# Mutating a minibinder against Helicobacter flavodoxin

The target was flavodoxin from Helicobacter.

Target sequence: MSIGIFFGSDNGTTTDVCERLASKLGGADLVDVASASPDDIAKYNNIILASSTWGDGELQSDWESFADSLSGTSFAGKNVALLGLGDSDGYSETFCDALYHLKNAAKGANIVGATSTDGYEFDSSKGVENGKFVGLAIDEINQDDKTEERLDAWAKQLKSSGF

Starting binder sequence: QTISYTFRPLPNTPQYRGFIKRFLDFATKRYEEYLEMDKKGELTEKQKRIFEFIKVEYAAYKEAVEKMSKGVVEMPIFPYE

Co-folded model of the target and the binder:
């Protein structure tokens, strides 16, 4: 039984966060979406999708290309958790908008791992539904001192939901 | 203190070229908005620091588009993600 973490990263920040998360989960396969195909999704029942937010609230570039390749792929029967990285200060109006796009890429998935917006400060985010993030938001720029506790809590939350 | 950046090679496809163009469009809009606010003295101290990042991003994406016109498709990489 394995967890697949599908990540896109430009400078390694998202990669580092995903490696730390994998360790806290007791192990996971790290899949760089720059080298992935839709067939890789089929290998896992428990999936984490991870991306930073770029441009006007868009996915990291490799992830956006991978998402286009997933248009005919169903995530039915799979548990999917979403991890977004963002800059709550410099990009306060699009904070972790990648969460929204990652959710939309996982068509038919059982989305799990929603988290509270408590302790974050931002103007708006597409990753918020019904007052909660649809996944986990990480801010390595303004709140890097909170990342370990957020990943620890989220790993426990995901394990409780079947990861 | 100068904010530095490097470049990461990307596939030379219409999709990746499109990403770079959209990112320059957004960077241009943010730069022009902050420049106008700066001229009016309306930037807070926090916003003045953000403006320094905006200037770097704007310059970097302009450079990326210039490289793209010469057949080189590369994404700017900043010390922050």
């Amino acid at each position: 039984m394995s967890i697949g973490i599908f990540f896109g990263s430009d400078n390694g920040t998202t990669t580092d966060v995903c490696e730390r998360l994998a360790s806290k989960l007791g192990g996971a396969d790290l899949v760089d979406v720059a080298s992935a195909s839709p067939d890789d999704i089929a290998k896992y029942n428990n999936i984490i999708l991870a991306s930073s937010t770029w441009g006007d609230g868009e996915l990291q570039s490799d992830w956006e290309s991978f998402a286009d390749s997933l248009s005919g792929t169903s995530f039915a029967g799979k548990n999917v958790a979403l991890l977004g990285l963002g800059d709550s200060d410099g990009y306060s109006e699009t904070f972790c908008d990648a969460l929204y796009h990652l959710k939309n890429a996982a068509k038919g998935a059982n989305i799990v791992g929603a988290t509270s917006t408590d302790g974050y400060e931002f103007d708006s985010s597409k990753g918020v539904e019904n007052g909660k993030f649809v996944g986990l938001a990480i801010d390595e720029i303004n709140q890097d001192d909170k990342t370990e506790e957020r990943l620890d809590a989220w790993a426990k939350q995901l394990k409780s939901s079947g990861f | 203190q100068t904010i530095s950046y490097t470049f990461r090679p990307l596939p030379n496809t219409p999709q990746y070229r499109g990403f770079i163009k959209r990112f320059l469009d957004f960077a241009t809009k943010r730069y022009e908005e902050y420049l106008e606010m700066d001229k009016k003295g309306e930037l807070t101290e926090k916003q003045k620091r953000i403006f320094e990042f905006i200037k770097v991003e704007y310059a970097a994406y302009k450079e990326a588009v210039e490289k793209m016109s010469k057949g080189v498709v590369e994404m700017p990489i900043f010390p922050y993600e």

All structures and binding outcomes here were computed predictions, not measurements.

## E57K

In the starting design, which served as the first reference, E57 on the binder's second helix hydrogen-bonded to target Y91. The E57K variant was set against this reference, and its predicted binding was inferior. It could not be placed on the target with confidence. Lysine cannot accept a hydrogen bond from a tyrosine hydroxyl as glutamate can, which may explain the loss.

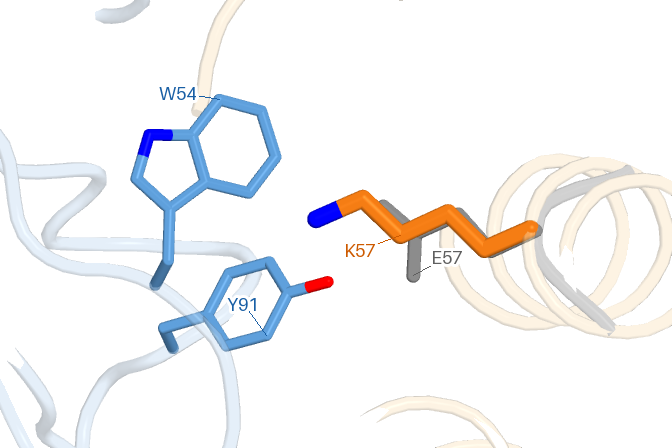
E57K laid onto the reference pose near target W54 and Y91, with the old side chain in gray, the new one in orange and target residues in blue. Only one of the repeated predictions is pictured each time, with dashes for its possible hydrogen bonds; the text follows the consensus of the predictions, so the two can differ.

## R30Y

R30, on the binder's first helix, lay against target Y91 and hydrogen-bonded both to it and to the backbone of target G90. The model said that R30Y greatly weakened the interface, and it gave no reliable binding geometry. A rigid tyrosine probably could not reproduce arginine's combination of reach, packing and hydrogen-bond donors.

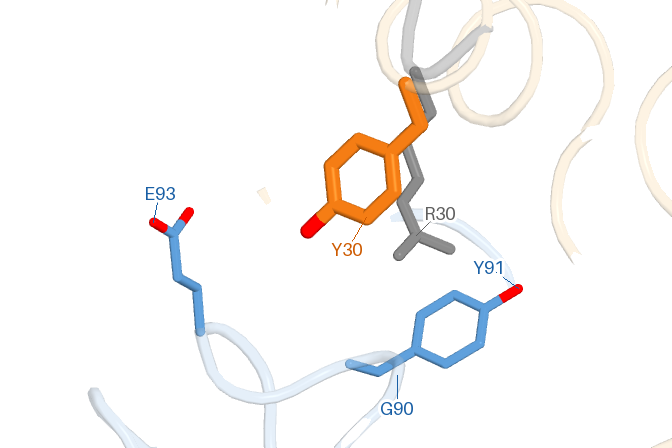
R30Y superimposed on the reference pose, with target G90, Y91 and E93.

## R8W

On the binder's first strand, R8 formed salt bridges with target D10 and D62. With R8W present, the binder's hold was expected to loosen sharply. No dependable pose emerged, so the reason is an inference: the aspartates lost their positive partner, and a bulky indole would be hard to accommodate in so polar a site.

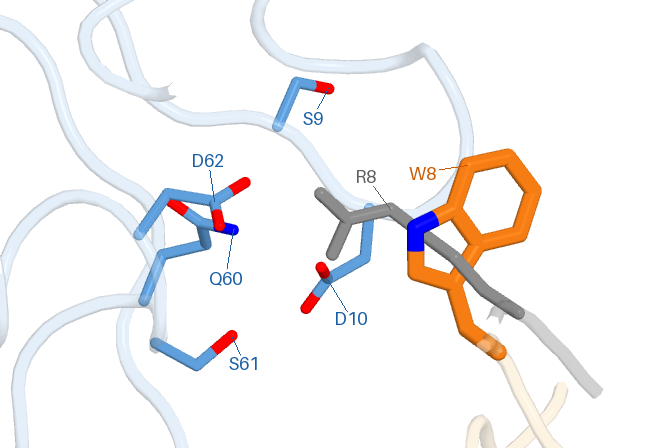
R8W beside target S9, D10, Q60, S61 and D62.

## P79L

P79, in the binder's C-terminal loop, only grazed target N11. Bearing P79L, the binder was predicted to bind with about the same strength, and the mutation was not kept.

The leucine found no lasting contact. Nearby, binder F78 lost its backbone hydrogen bond to target N11, while binder E81 lost its hydrogen bond to target S9 and its packing against N11. Apparently the tail could give up these interactions at little cost.

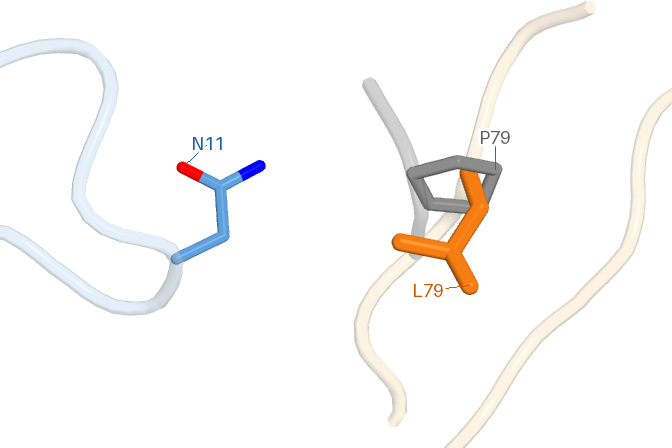
P79L with target N11.

## Y80W

The next binder residue, Y80, rested against target I141. When the Y80W variant was compared with the reference, their computed binding was indistinguishable, so tyrosine stayed.

The tryptophan merely brushed I141. Binder E81 gained a backbone hydrogen bond to target N11 but lost its packing there, along with hydrogen bonds to target S9 and the T13 backbone. The larger ring seemed to offer nothing extra, and the tail again tolerated some rearrangement.

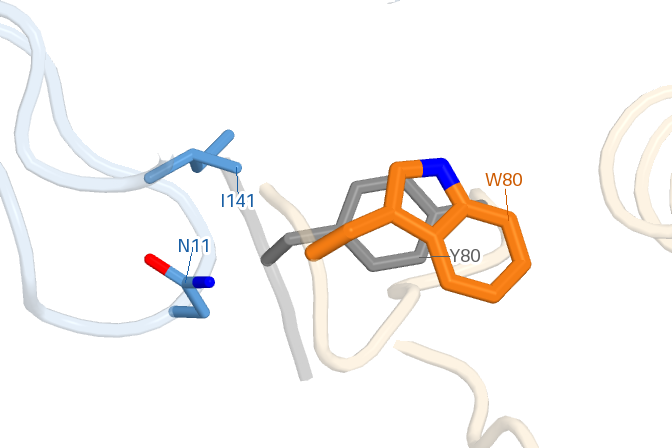
Y80W with target N11 and I141.

## R22Y

From the binder's first helix, R22 made salt bridges to target E58 and E64. According to the model, R22Y weakened the interface severely. The variant had no trustworthy placement, and the likeliest cause was that a neutral ring left those glutamates without a compensating charge.

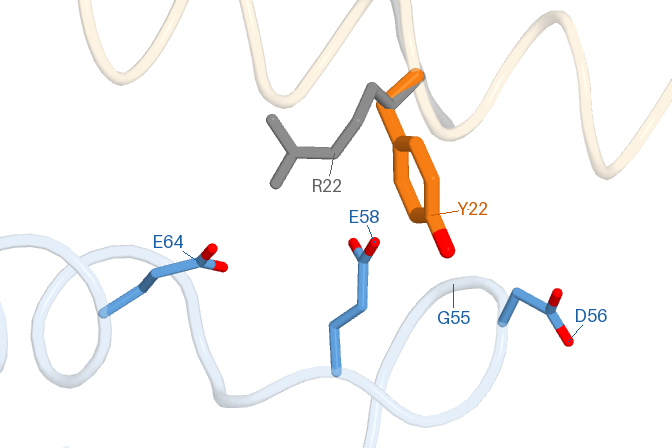
R22Y laid onto the reference pose, with target G55, D56, E58 and E64.

## F26N

One helical turn along, binder F26 packed against target G55, D56 and Y91. With F26N in place, the predicted hold on the target loosened, and the bound arrangement became uncertain. Glycine leaves the backbone exposed for a flat ring to lie on, and a small, polar asparagine probably could not cover that surface. The starting design remained the reference.

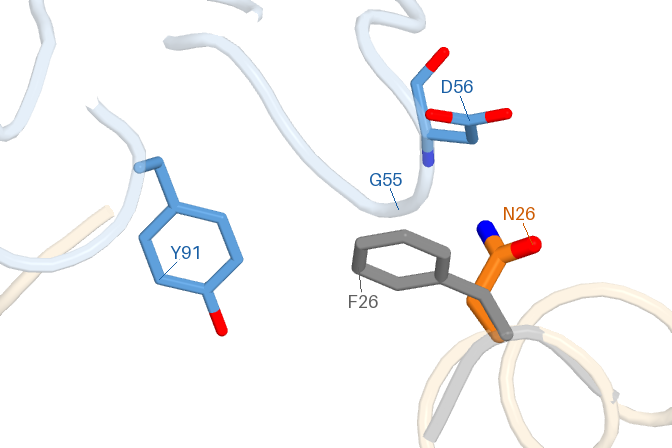
F26N superimposed on the reference pose, with target G55, D56 and Y91.

## F53R

F53, on the binder's second helix, had no persistent contact with the target. Bearing F53R, the binder was predicted to bind more strongly, and this variant became the reference.

The arginine formed a salt bridge with target D87. In the binder's tail, the backbone hydrogen bond to target N11 passed from F78 to E81, while Y80 left target I141 and E81 let go of target S9. The gain most plausibly came from giving an idle position a charge that could reach a target carboxylate.

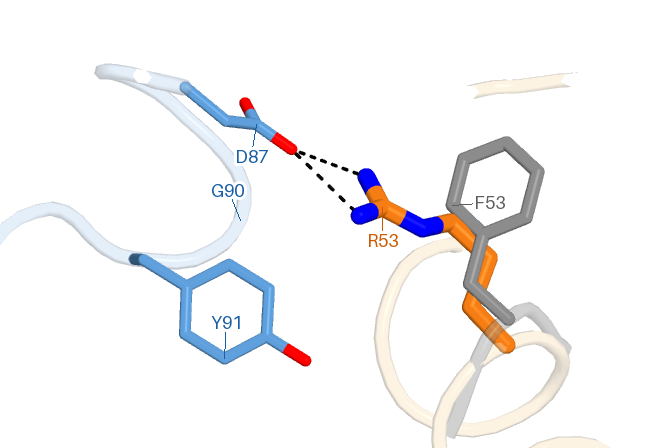
F53R with target D87, G90 and Y91.

## R8A

In the new reference, binder R8 packed against target D10 and still bridged to D10 and D62. Set against that design, the R8A variant came out inferior in predicted binding.

Alanine made no stable contact with the target. The tail shifted too, with binder E81 coming close to the like charge of target D10. Since both a large and a small neutral replacement had fared poorly, the missing salt bridges looked like the common cause.

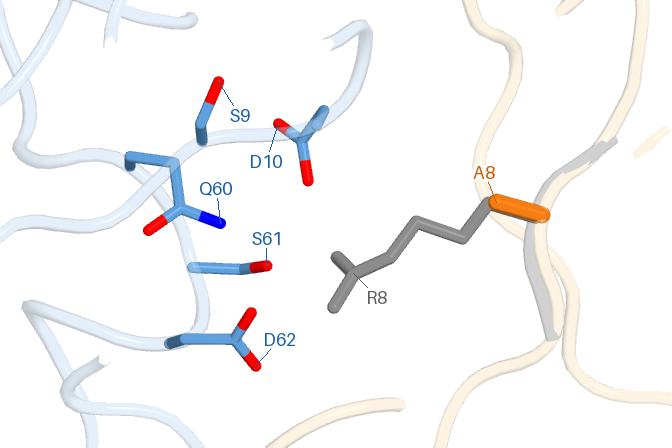
R8A beside target S9, D10, Q60, S61 and D62.

## F26L

F26L put a leucine where the binder's phenyl ring had covered target G55, D56 and Y91. The model indicated a much weaker interface, and it could not settle on a pose. Hydrophobicity alone therefore seemed insufficient here, which pointed to the size and flatness of the ring.

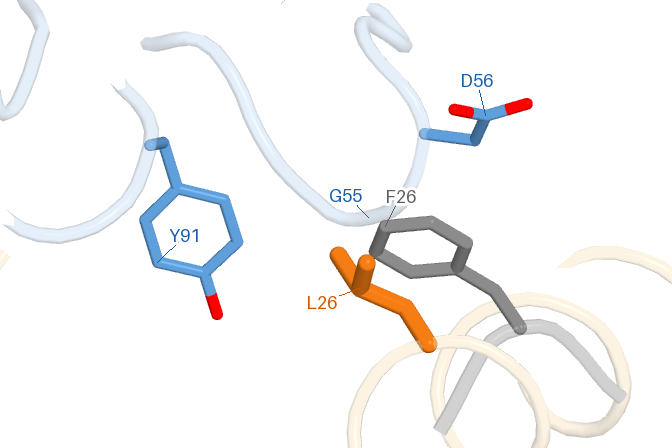
F26L with target G55, D56 and Y91.

## Y61K

Y61, on the binder's second helix, made only glancing contact with target W54. Once Y61K was introduced, the binder's hold was expected to loosen greatly, and no convincing complex was obtained. So faint a contact does not explain so large a loss. The tyrosine may have supported the binder's own fold, but that is conjecture.

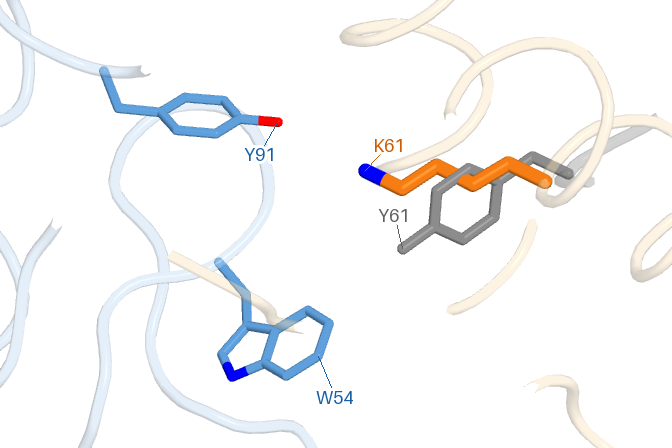
Y61K laid onto the reference pose, with target W54 and Y91.

## F26I

F26I placed a β-branched side chain at the binder position that met target G55, D56 and Y91. Carrying it, the binder bound less strongly in the prediction, and the F53R design remained the reference.

Isoleucine still touched G55 and D56 but no longer reached Y91. Contacts gained elsewhere, including a hydrogen bond from binder R8 to target S61, evidently did not compensate. This suggested that phenylalanine mattered because it spanned the whole patch.

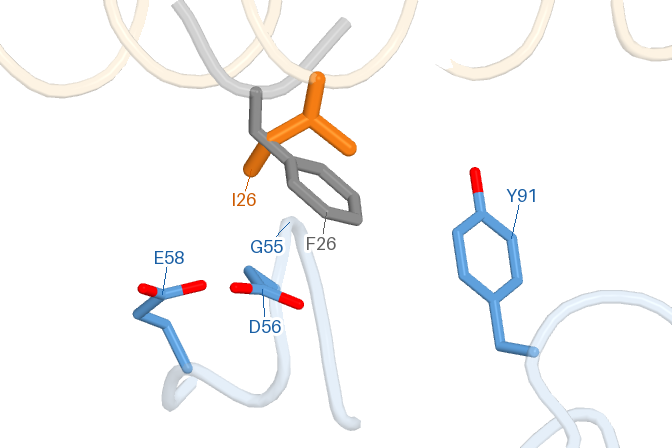
F26I with target G55, D56, E58 and Y91.

## Q15K

Q15, early in the binder's first helix, hydrogen-bonded to target S65 and D68 and leaned against S65. The Q15K variant was weighed against the reference, and its computed binding was superior. It became the reference, carrying F53R with it.

The lysine packed against S65 and D68 and formed a salt bridge with D68. Turning a neutral hydrogen bond into a charge pair was the likely benefit. Distant changes may have contributed as well: binder F78 settled against target W54 and recovered its backbone bond to target N11, and binder Y80 returned to target I141.

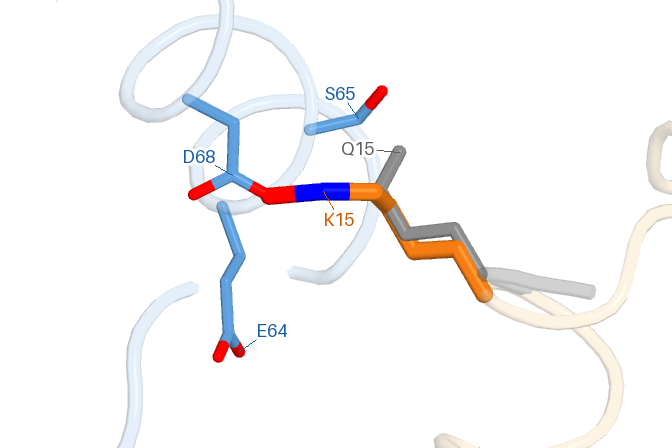
Q15K with target E64, S65 and D68.

## F26K

F26K exchanged the binder's ring over target G55, D56 and Y91 for a flexible, positive side chain. The model said that this weakened the interface drastically, leaving no credible pose. Although target D56 and E58 were close by, charge was apparently no substitute for the aromatic face, which every replacement at this position had lacked.

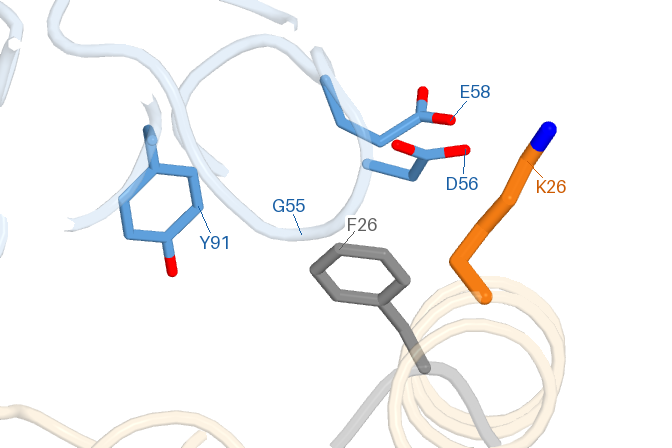
F26K with target G55, D56, E58 and Y91.

## K46N

K46, on the binder's second helix, lay along target D89 and formed a salt bridge with it. With K46N present, the modelled hold loosened, so lysine was retained.

The asparagine hydrogen-bonded to D89, and binder R49 took up a salt bridge to the same aspartate. Even together, these apparently did not replace the packing and charge that lysine had supplied.

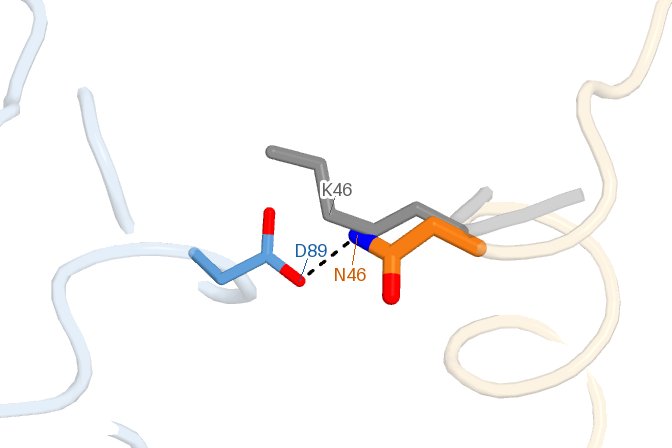
K46N with target D89.

## F19R

F19, on the binder's first helix, sat against target S61 and E64. Bearing F19R, the binder was predicted to bind more strongly, and the mutation joined Q15K and F53R in the reference.

The arginine kept the packing against S61, formed salt bridges with target E58 and E64, and hydrogen-bonded to the backbone of target L59. Neighbouring binder Y16 traded its contacts with target S61 and D62 for a hydrogen bond to S65. Arginine probably suited this acidic, polar surface because it could cover it while also pairing with its oxygen atoms, which a phenyl ring does poorly.

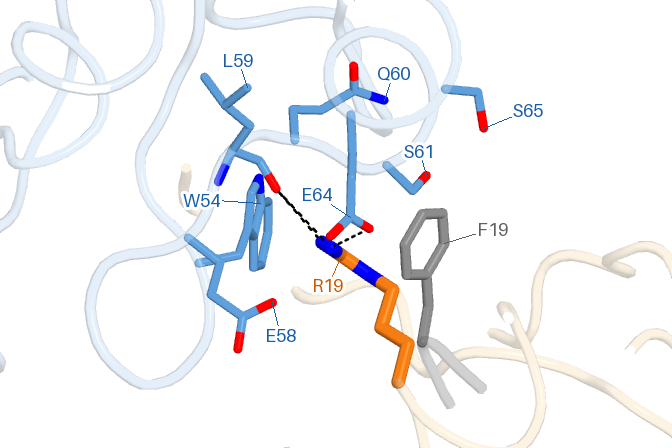
F19R among target W54, E58, L59, Q60, S61, E64 and S65.

## F23D

Binder F23, also on the first helix, packed against target W54, G55 and E58. Compared with the reference, the F23D variant was indistinguishable in predicted binding, and it was not adopted.

The aspartate gave up that packing and sat near the like charge of E58. Meanwhile, binder R8 gained a hydrogen bond to target S61, binder Y16 recovered its earlier contacts, and binder E81 was no longer close to target D10. These shifts may have offset the loss, but the contacts do not clearly explain the tolerance.

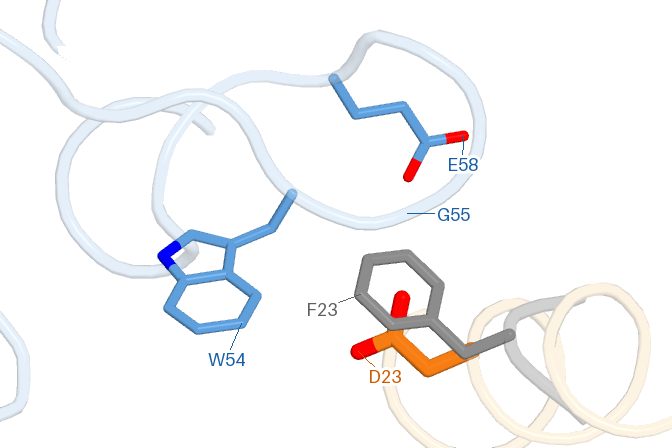
F23D with target W54, G55 and E58.

## The final design: Q15K, F19R and F53R

The best design combined Q15K, F19R and F53R. Its predicted binding was far better than that of the starting design, and its interface was modelled with confidence.

Final binder sequence: QTISYTFRPLPNTPKYRGRIKRFLDFATKRYEEYLEMDKKGELTEKQKRIFERIKVEYAAYKEAVEKMSKGVVEMPIFPYE

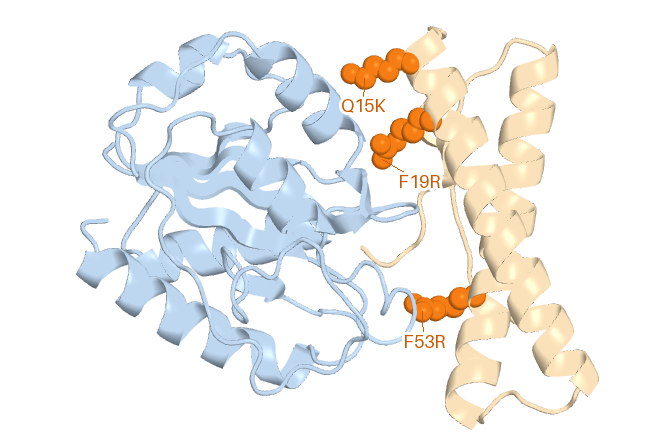
The whole final complex, with the target in pale blue, the binder in pale orange and the side chains changed by Q15K, F19R and F53R as orange spheres.

## What this target wants from a binder

The predictions favored long, positive side chains placed within reach of the target's carboxylates. Binder R8 paired with target D10 and D62, K15 with target D68, R19 and R22 with target E58 and E64, K46 with target D89, and R53 with target D87. Every improvement added such a pairing, and every neutral replacement tried at binder positions 8, 22 and 46 was unfavorable.

Around target G55 and Y91, the predictions favored shape and hydrogen bonding: a flat phenylalanine at binder position 26, arginine at 30 and glutamate at 57, with tyrosine retained at 61. Adding positive charge indiscriminately is best avoided, since lysine at 26, 57 or 61 lowered predicted binding, and even aliphatic side chains did not stand in for F26.

Binder positions 23, 79 and 80 each tolerated the one replacement tried, without gain. Binder I77, F78 and E81 engaged the target loop around N11 but were never mutated, so their requirements remained untested. Overall, the predictions favored preserving the fit around target Y91 while adding arginine or lysine where a target acid lay within reach and no essential contact had to be given up.